Target, a bacterial toll/interleukin-1 receptor domain-containing protein: MKKIFISHSSEDKEIIGELITLIEGMGVKSEQIFCSSFEGYGIRLGANWLDAIREELTDETLVLFVLTTNFYNSHMCQCELGAVWANTMEHIPILVPPLTTKDLEYILRNHQSMMITDKDKLNSLNDQVTEWMGIKPNKASIWQMKCDKFLADMENIITKKYVM

Starting design, an 84-residue minibinder: MKIEELLELLEEIAEFFETEEQKEFMKEVMDKVIELDKNGEFKAGPLVLHLMYISDYGKEQGINTEEFLEALFKVIEAIAELFQ

Predicted starting complex, target first:
Amino acid sequence: MKKIFISHSSEDKEIIGELITLIEGMGVKSEQIFCSSFEGYGIRLGANWLDAIREELTDETLVLFVLTTNFYNSHMCQCELGAVWANTMEHIPILVPPLTTKDLEYILRNHQSMMITDKDKLNSLNDQVTEWMGIKPNKASIWQMKCDKFLADMENIITKKYVM
Amino acid sequence: MKIEELLELLEEIAEFFETEEQKEFMKEVMDKVIELDKNGEFKAGPLVLHLMYISDYGKEQGINTEEFLEALFKVIEAIAELFQ
């Protein structure tokens, strides 16, 4: 069964909650969405965070990387990004302001990264996720309503907790 | 830890690439890693991005074996240790 895995810093839970709601709004079932940080998932046990990545993430997994300043303030999160990326086939980096896509696009120019606040890219994400999951997209009016609510809620979170 | 140890691990990854085009790709990446050191950007983030680039290239070339993944993971572990 295809699934979506959201890789994120444990400090970004509010953003992740809104993202899960958006993905469910695309028609993805809750049991197909997994949300965890390897920072907090296996690392406390000390040994085998790389083995956990190999066992839990498969080639039936689409990985969404939610990249924030919290994420990049940890060398371990950055290393986990590399390990998850190498282990999986389908990835979408999603950047949260004040981060930008410039450096990522320079190196990984064949990948479609996006700013979480970019409505055109959210429309593209909806197309990609629904196609990958093999589900029929919602009518455009329904999707645009959900997307507009997500963007409004995201703007409030970013302004209060992530700078501007 | 020194950039030389990282470059040795990258040479092990380079052994998975057989064609002249593939060898040129890996040489360019290793040159860029050397430039990171010269430019004061020898940091976990930029290094991991280059490793992700190597991983993507390998997949495009049909190189996605358990042995190749192990080699990538050795570099990731080295980066994690270097910047703890």

The site is largely helical, comprising the target's H75 to N87, with L50 and R54 on one flank and I107 and L108 on the other, and it extends into a loop at T88 and M89. The binder meets it with helices 3 and 4. All structures and binding effects described here are computed, not measured. Each mutant is made from, and compared with, the best design so far, called the reference.

## Mutant 1: F73I

F73I gives a predicted loss. On binder helix 4, F73 lies against the target's L50, R54 and A83. Isoleucine keeps L50 and A83 but exchanges R54 for W49, which binder E77 now also contacts. Binder L69 leaves the target's A86 and N87, and binder M52 leaves L108. A shorter, β-branched side chain may lack the reach needed here.

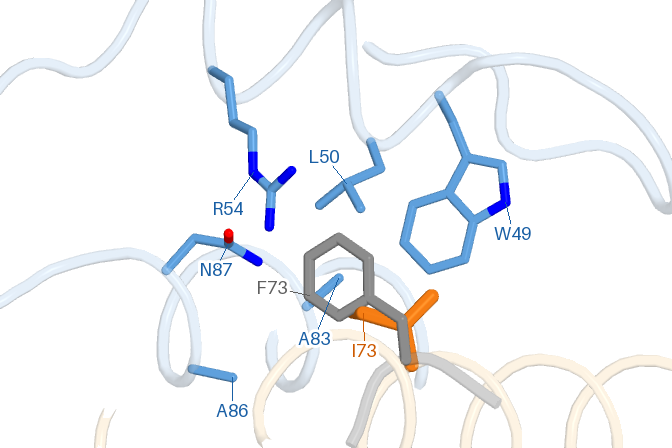
F73I, with the old side chain in gray, the new in orange, and target residues including L50, R54 and A83 in blue. These views use one predicted model apiece and draw its polar contacts as dashes; a bond that most other predictions lack is treated as absent in the text.

## Mutant 2: L69Y

With L69Y the predicted loss is large. Leucine, on helix 4, rests on the target's A86 and N87, whereas the tyrosine mutant cannot be placed with confidence. The rigid ring may be too bulky for this spot.

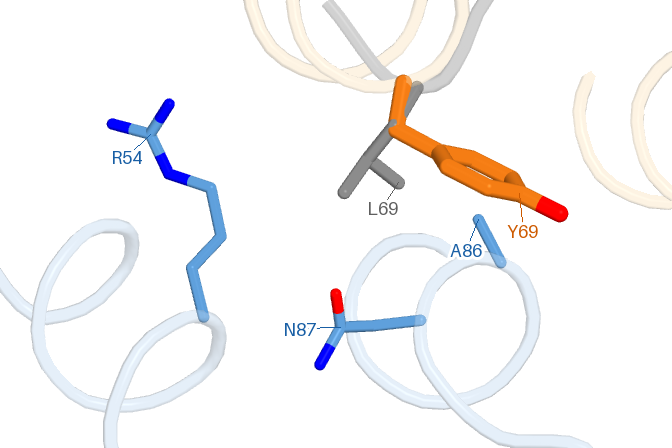
L69Y beside target R54, A86 and N87.

## Mutant 3: M52Y

M52Y produces a large predicted loss. From helix 3, methionine fits among the target's L81, G82, W85 and L108. Tyrosine yields no reliable binding geometry, perhaps because a ring cannot follow this hydrophobic surface as a flexible chain can.

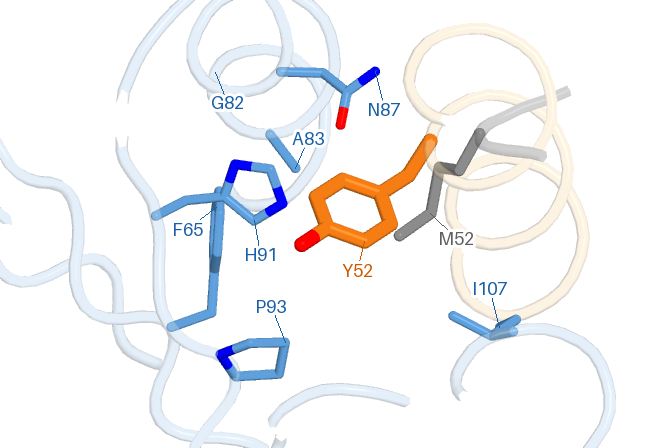
M52Y, with target residues including G82, A83 and I107.

## Mutant 4: D56Y

A large predicted loss follows from D56Y. The aspartate, on helix 3, lies against the target's W85 and H111 and hydrogen-bonds to both. The mutant's position on the target is uncertain, but tyrosine is unlikely to reproduce the bonds of a compact carboxylate.

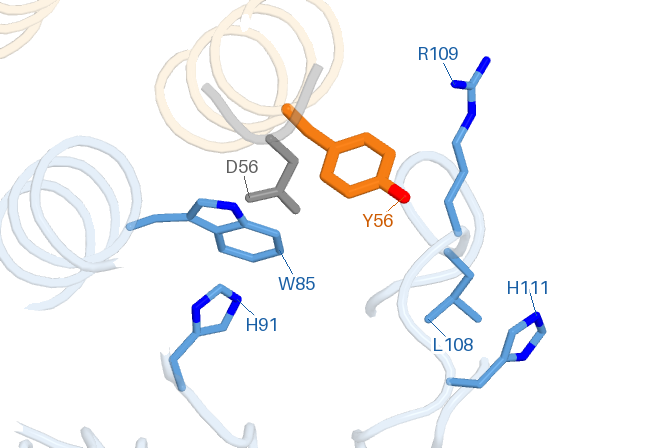
D56Y near target W85, L108 and H111.

## Mutant 5: K59R

K59R brings a predicted gain and becomes the reference. Both side chains reach from binder helix 3 to hydrogen-bond with the backbone of target W85, A86 and T88, and both touch M89. The unchanged contacts do not explain the gain, although arginine's guanidinium group is well suited to the carbonyl oxygens exposed where a helix ends.

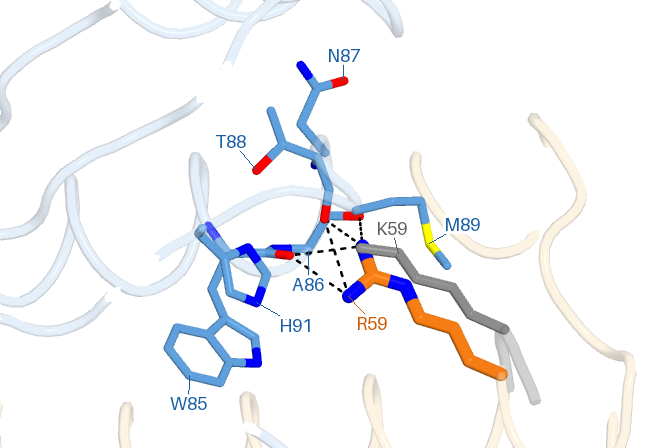
K59R with target W85, A86, T88 and M89.

## Mutant 6: Q84S

Q84S results in a predicted loss. The binder's last residue only grazes the target's H75 as glutamine, and makes no lasting contact as serine. So faint an interaction hardly accounts for the outcome.

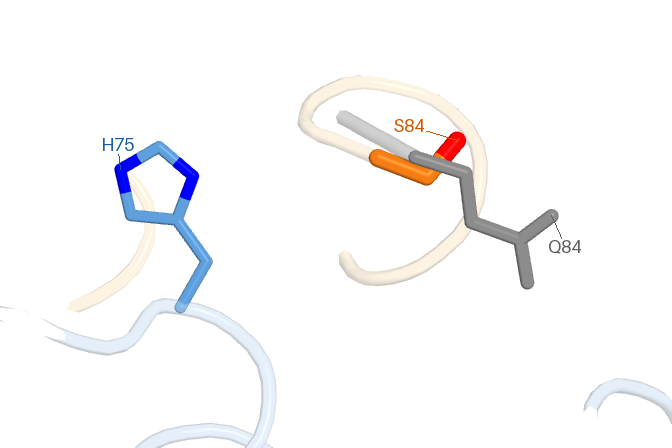
Q84S next to target H75.

## Mutant 7: R59E, L69D and F83L

Together, R59E, L69D and F83L give a large predicted loss, and no dependable complex emerges. Glutamate cannot donate arginine's hydrogen bonds to the target backbone, aspartate places a charge where leucine met the target's A86 and N87, and leucine removes the helix 4 ring that lay on target H75. Their separate effects are unknown.

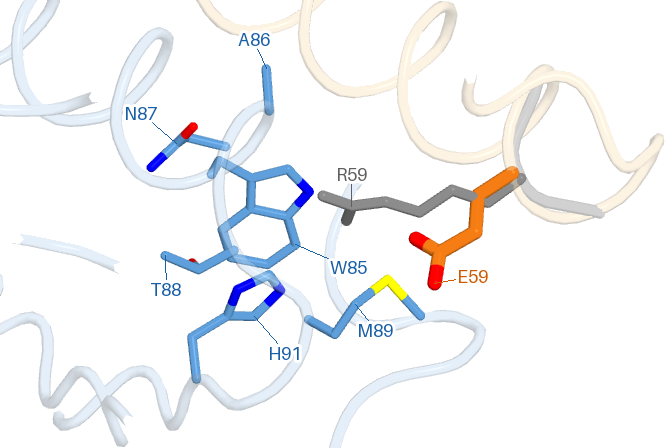
R59E, with the mutant laid onto the earlier design's pose, near target W85, A86 and T88.

## Mutant 8: M52F

For M52F, the prediction is a large loss. The reference's methionine contacts the target's L81, G82, W85 and I107, while the phenylalanine mutant has no trustworthy placement. As phenylalanine lacks tyrosine's hydroxyl, the ring itself is the likely obstacle in both mutants.

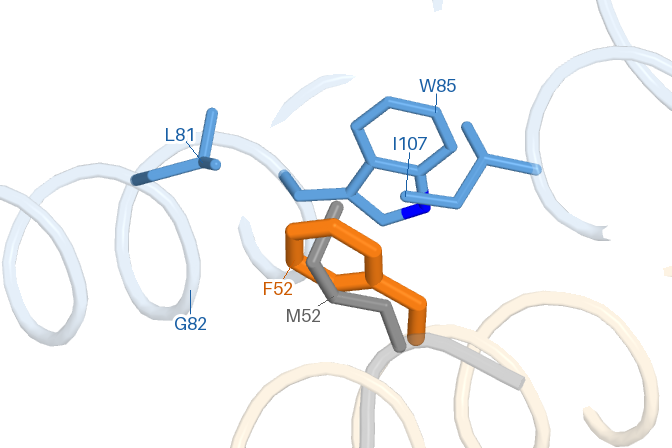
M52F among target L81, G82, W85 and I107.

## Mutant 9: D56A

D56A leads to a large predicted loss. Alanine gives up the hydrogen bonds to the target's W85 and H111 and merely brushes W85 and I107. Binder G45 and R59 lose their bonds to target Q78 and A86, respectively, and binder L49 shifts from target I107 to E105. With both a smaller and a larger replacement faring poorly, aspartate's polar bonds appear to matter.

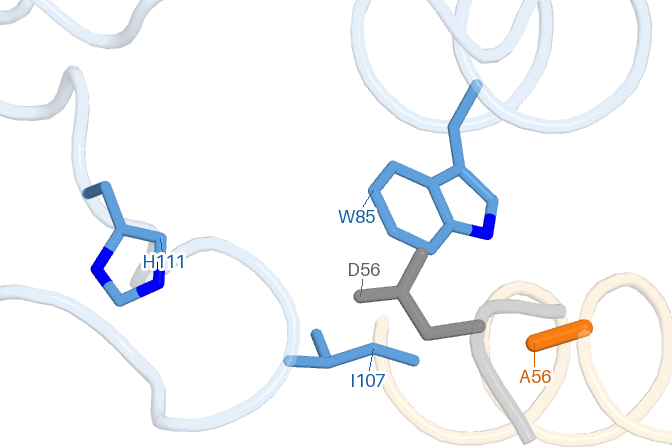
D56A with target W85, I107 and H111.

## Mutant 10: L69K

L69K yields a predicted gain and is carried forward. Lysine touches the target's A86 and N87 more lightly than leucine did, but binder L49, D56 and F73 add contacts with target E105, I107 and N87, respectively. A flexible side chain may let the helices settle as tyrosine could not, though lysine's own contacts offer no explanation.

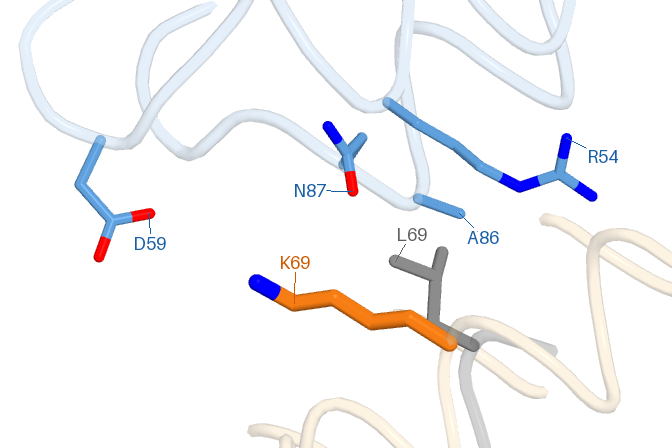
L69K near target R54, D59, A86 and N87.

## Mutant 11: V48L

V48L incurs a large predicted loss. Leucine meets the same target residues from helix 3 as valine, Q78 and C79, yet binder I79 loses target C79 and binder D56 loses target I107. The extra carbon may wedge the binder away from a closely fitted surface.

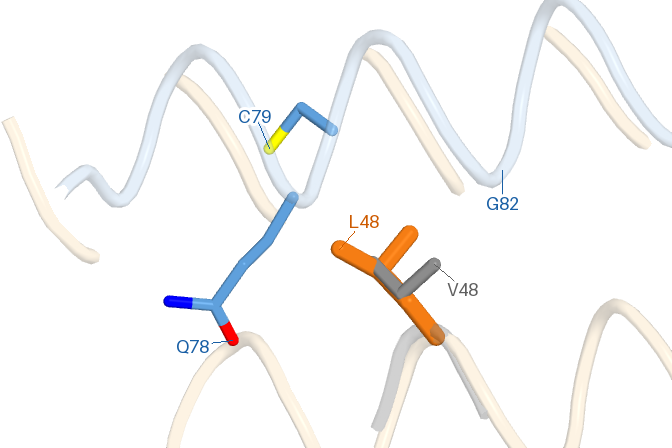
V48L against target Q78, C79 and G82.

## Mutant 12: R59K

Reverting with R59K leaves predicted binding about unchanged, and the reference keeps arginine. Lysine retains the bonds to the backbone of target W85 and T88 and the contact with M89, but not the bond to A86. Meanwhile, binder I76 picks up target W49. Arginine's earlier advantage thus seems to depend on the surrounding sequence.

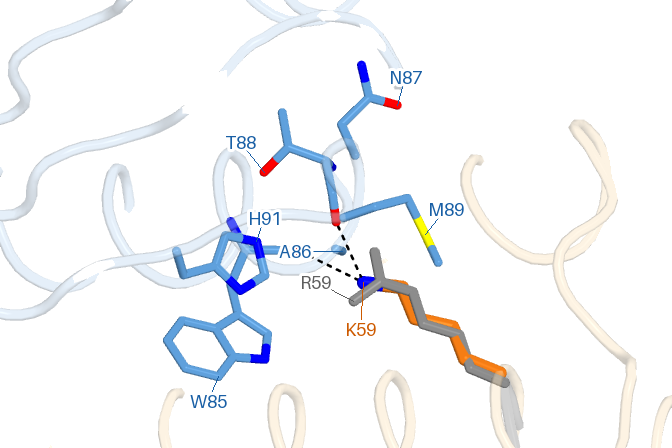
R59K beside target W85, A86, T88 and M89.

## Mutant 13: R59L, E70Y and E77T

The combination of R59L, E70Y and E77T shows a large predicted loss. Leucine touches the target's T88 but cannot form arginine's hydrogen bonds. On helix 4, tyrosine forfeits the salt bridge to target R54, and threonine only skims target W49 and L50, where glutamate rested on L50. Binder L72 and F73 replace S55 against target A86. The missing polar interactions are a plausible cause, but no substitution is isolated.

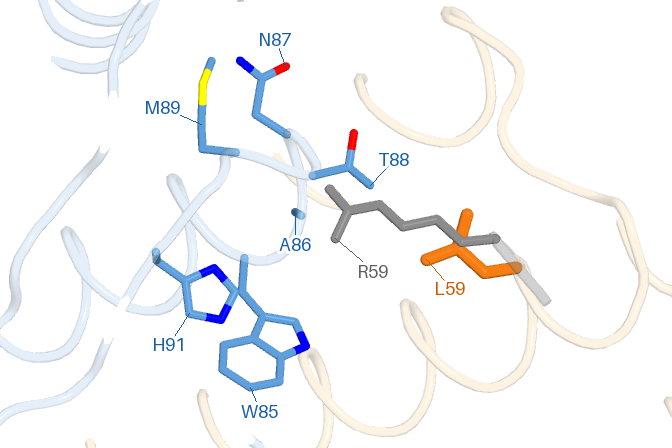
R59L with target W85, A86, T88 and M89.

## Mutant 14: F73M, E77R and F83Y

F73M, E77R and F83Y jointly give a predicted gain, and all enter the reference. Methionine drops phenylalanine's contacts with target I53 and N87 but keeps L50, A83 and, unlike isoleucine, R54. Arginine still lies on target L50 and adds a salt bridge to D51, while tyrosine preserves the contact with target H75.

Elsewhere, binder E66 forms a salt bridge and a backbone hydrogen bond with target R54, and binder M52 and A80 lose target G82 and C79, respectively. Better charge pairing may underlie the gain, but it cannot be credited to any one substitution.

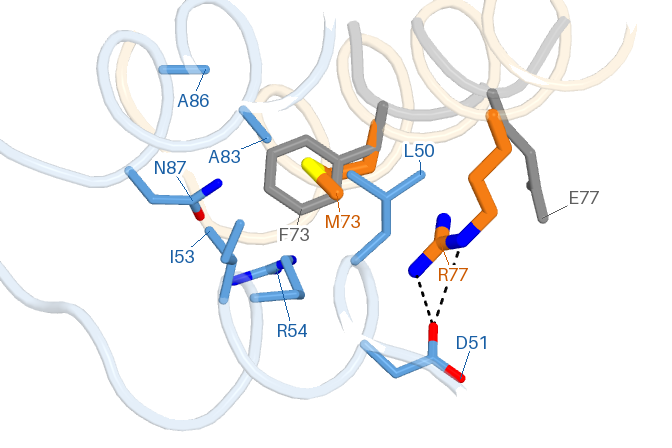
F73M and E77R, with target residues including L50, D51, R54 and A83.

## Mutant 15: Y53F

Removing a hydroxyl with Y53F causes a predicted loss. The ring, on binder helix 3, moves from the target's I107 to Y106, and binder M52 loses target L108. The hydroxyl may help orient the ring, although no hydrogen bond to the target is seen.

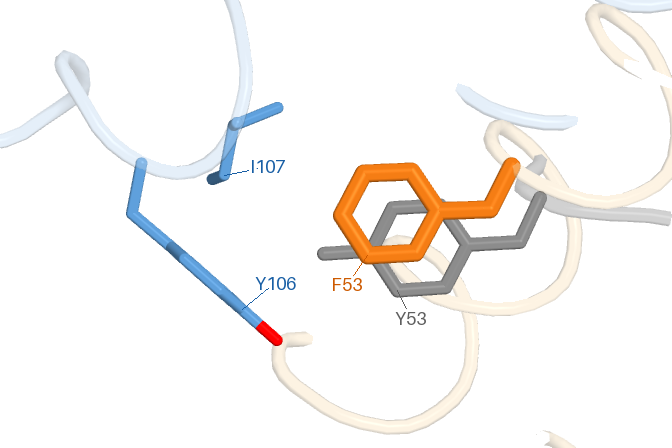
Y53F beside target Y106 and I107.

## Mutant 16: R59N

R59N carries a large predicted loss. Asparagine still touches the target's M89, but the bonds to the backbone of W85, A86 and T88 vanish. Binder M52 and R77 also lose target L108 and L50, respectively. Asparagine can donate hydrogen bonds, so it probably lacks the length or positive charge that lysine and arginine share.

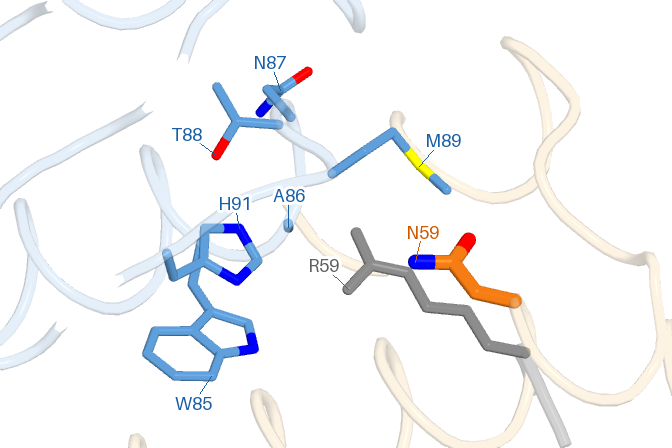
R59N near target W85, A86, T88 and M89.

## The final design

The best design is mutant 14, which carries K59R, L69K, F73M, E77R and F83Y. It has a confidently modelled interface and shows a large predicted gain over the start.

Final sequence: MKIEELLELLEEIAEFFETEEQKEFMKEVMDKVIELDKNGEFKAGPLVLHLMYISDYGREQGINTEEFKEALMKVIRAIAELYQ

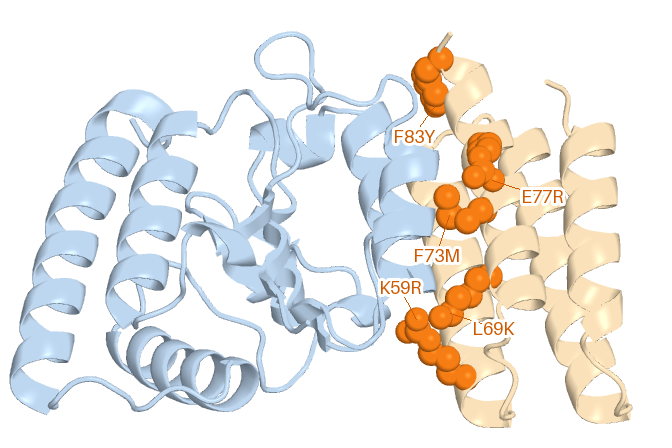
The final complex, with the target in pale blue, the binder in pale orange, and side chains that differ from the start as orange spheres.

## What the target wants from a binder

On binder helix 3, the predictions favor a compact valine at 48 against target Q78, a flexible methionine at 52 among target L81, W85, I107 and L108, and tyrosine at 53 on target I107. Position 56 is best served by aspartate, bonded to target W85. Position 59 calls for a long, positively charged side chain, arginine or lysine, to reach the backbone of target W85, A86 and T88.

On helix 4, they favor lysine at 69 and a long hydrophobic residue at 73, spanning target L50, R54 and A83. The modelled interface also pairs binder E66 and E70 with target R54 and binder R77 with target D51, sets binder I76 and I79 on target C79, and places an aromatic ring at 83 on target H75. These latter features were not tested individually.

The predictions argue against rings at 52, 56 and 69, leucine at 48, and phenylalanine at 53. They also disfavor shortening the side chain to alanine at 56, asparagine at 59, isoleucine at 73 or serine at 84.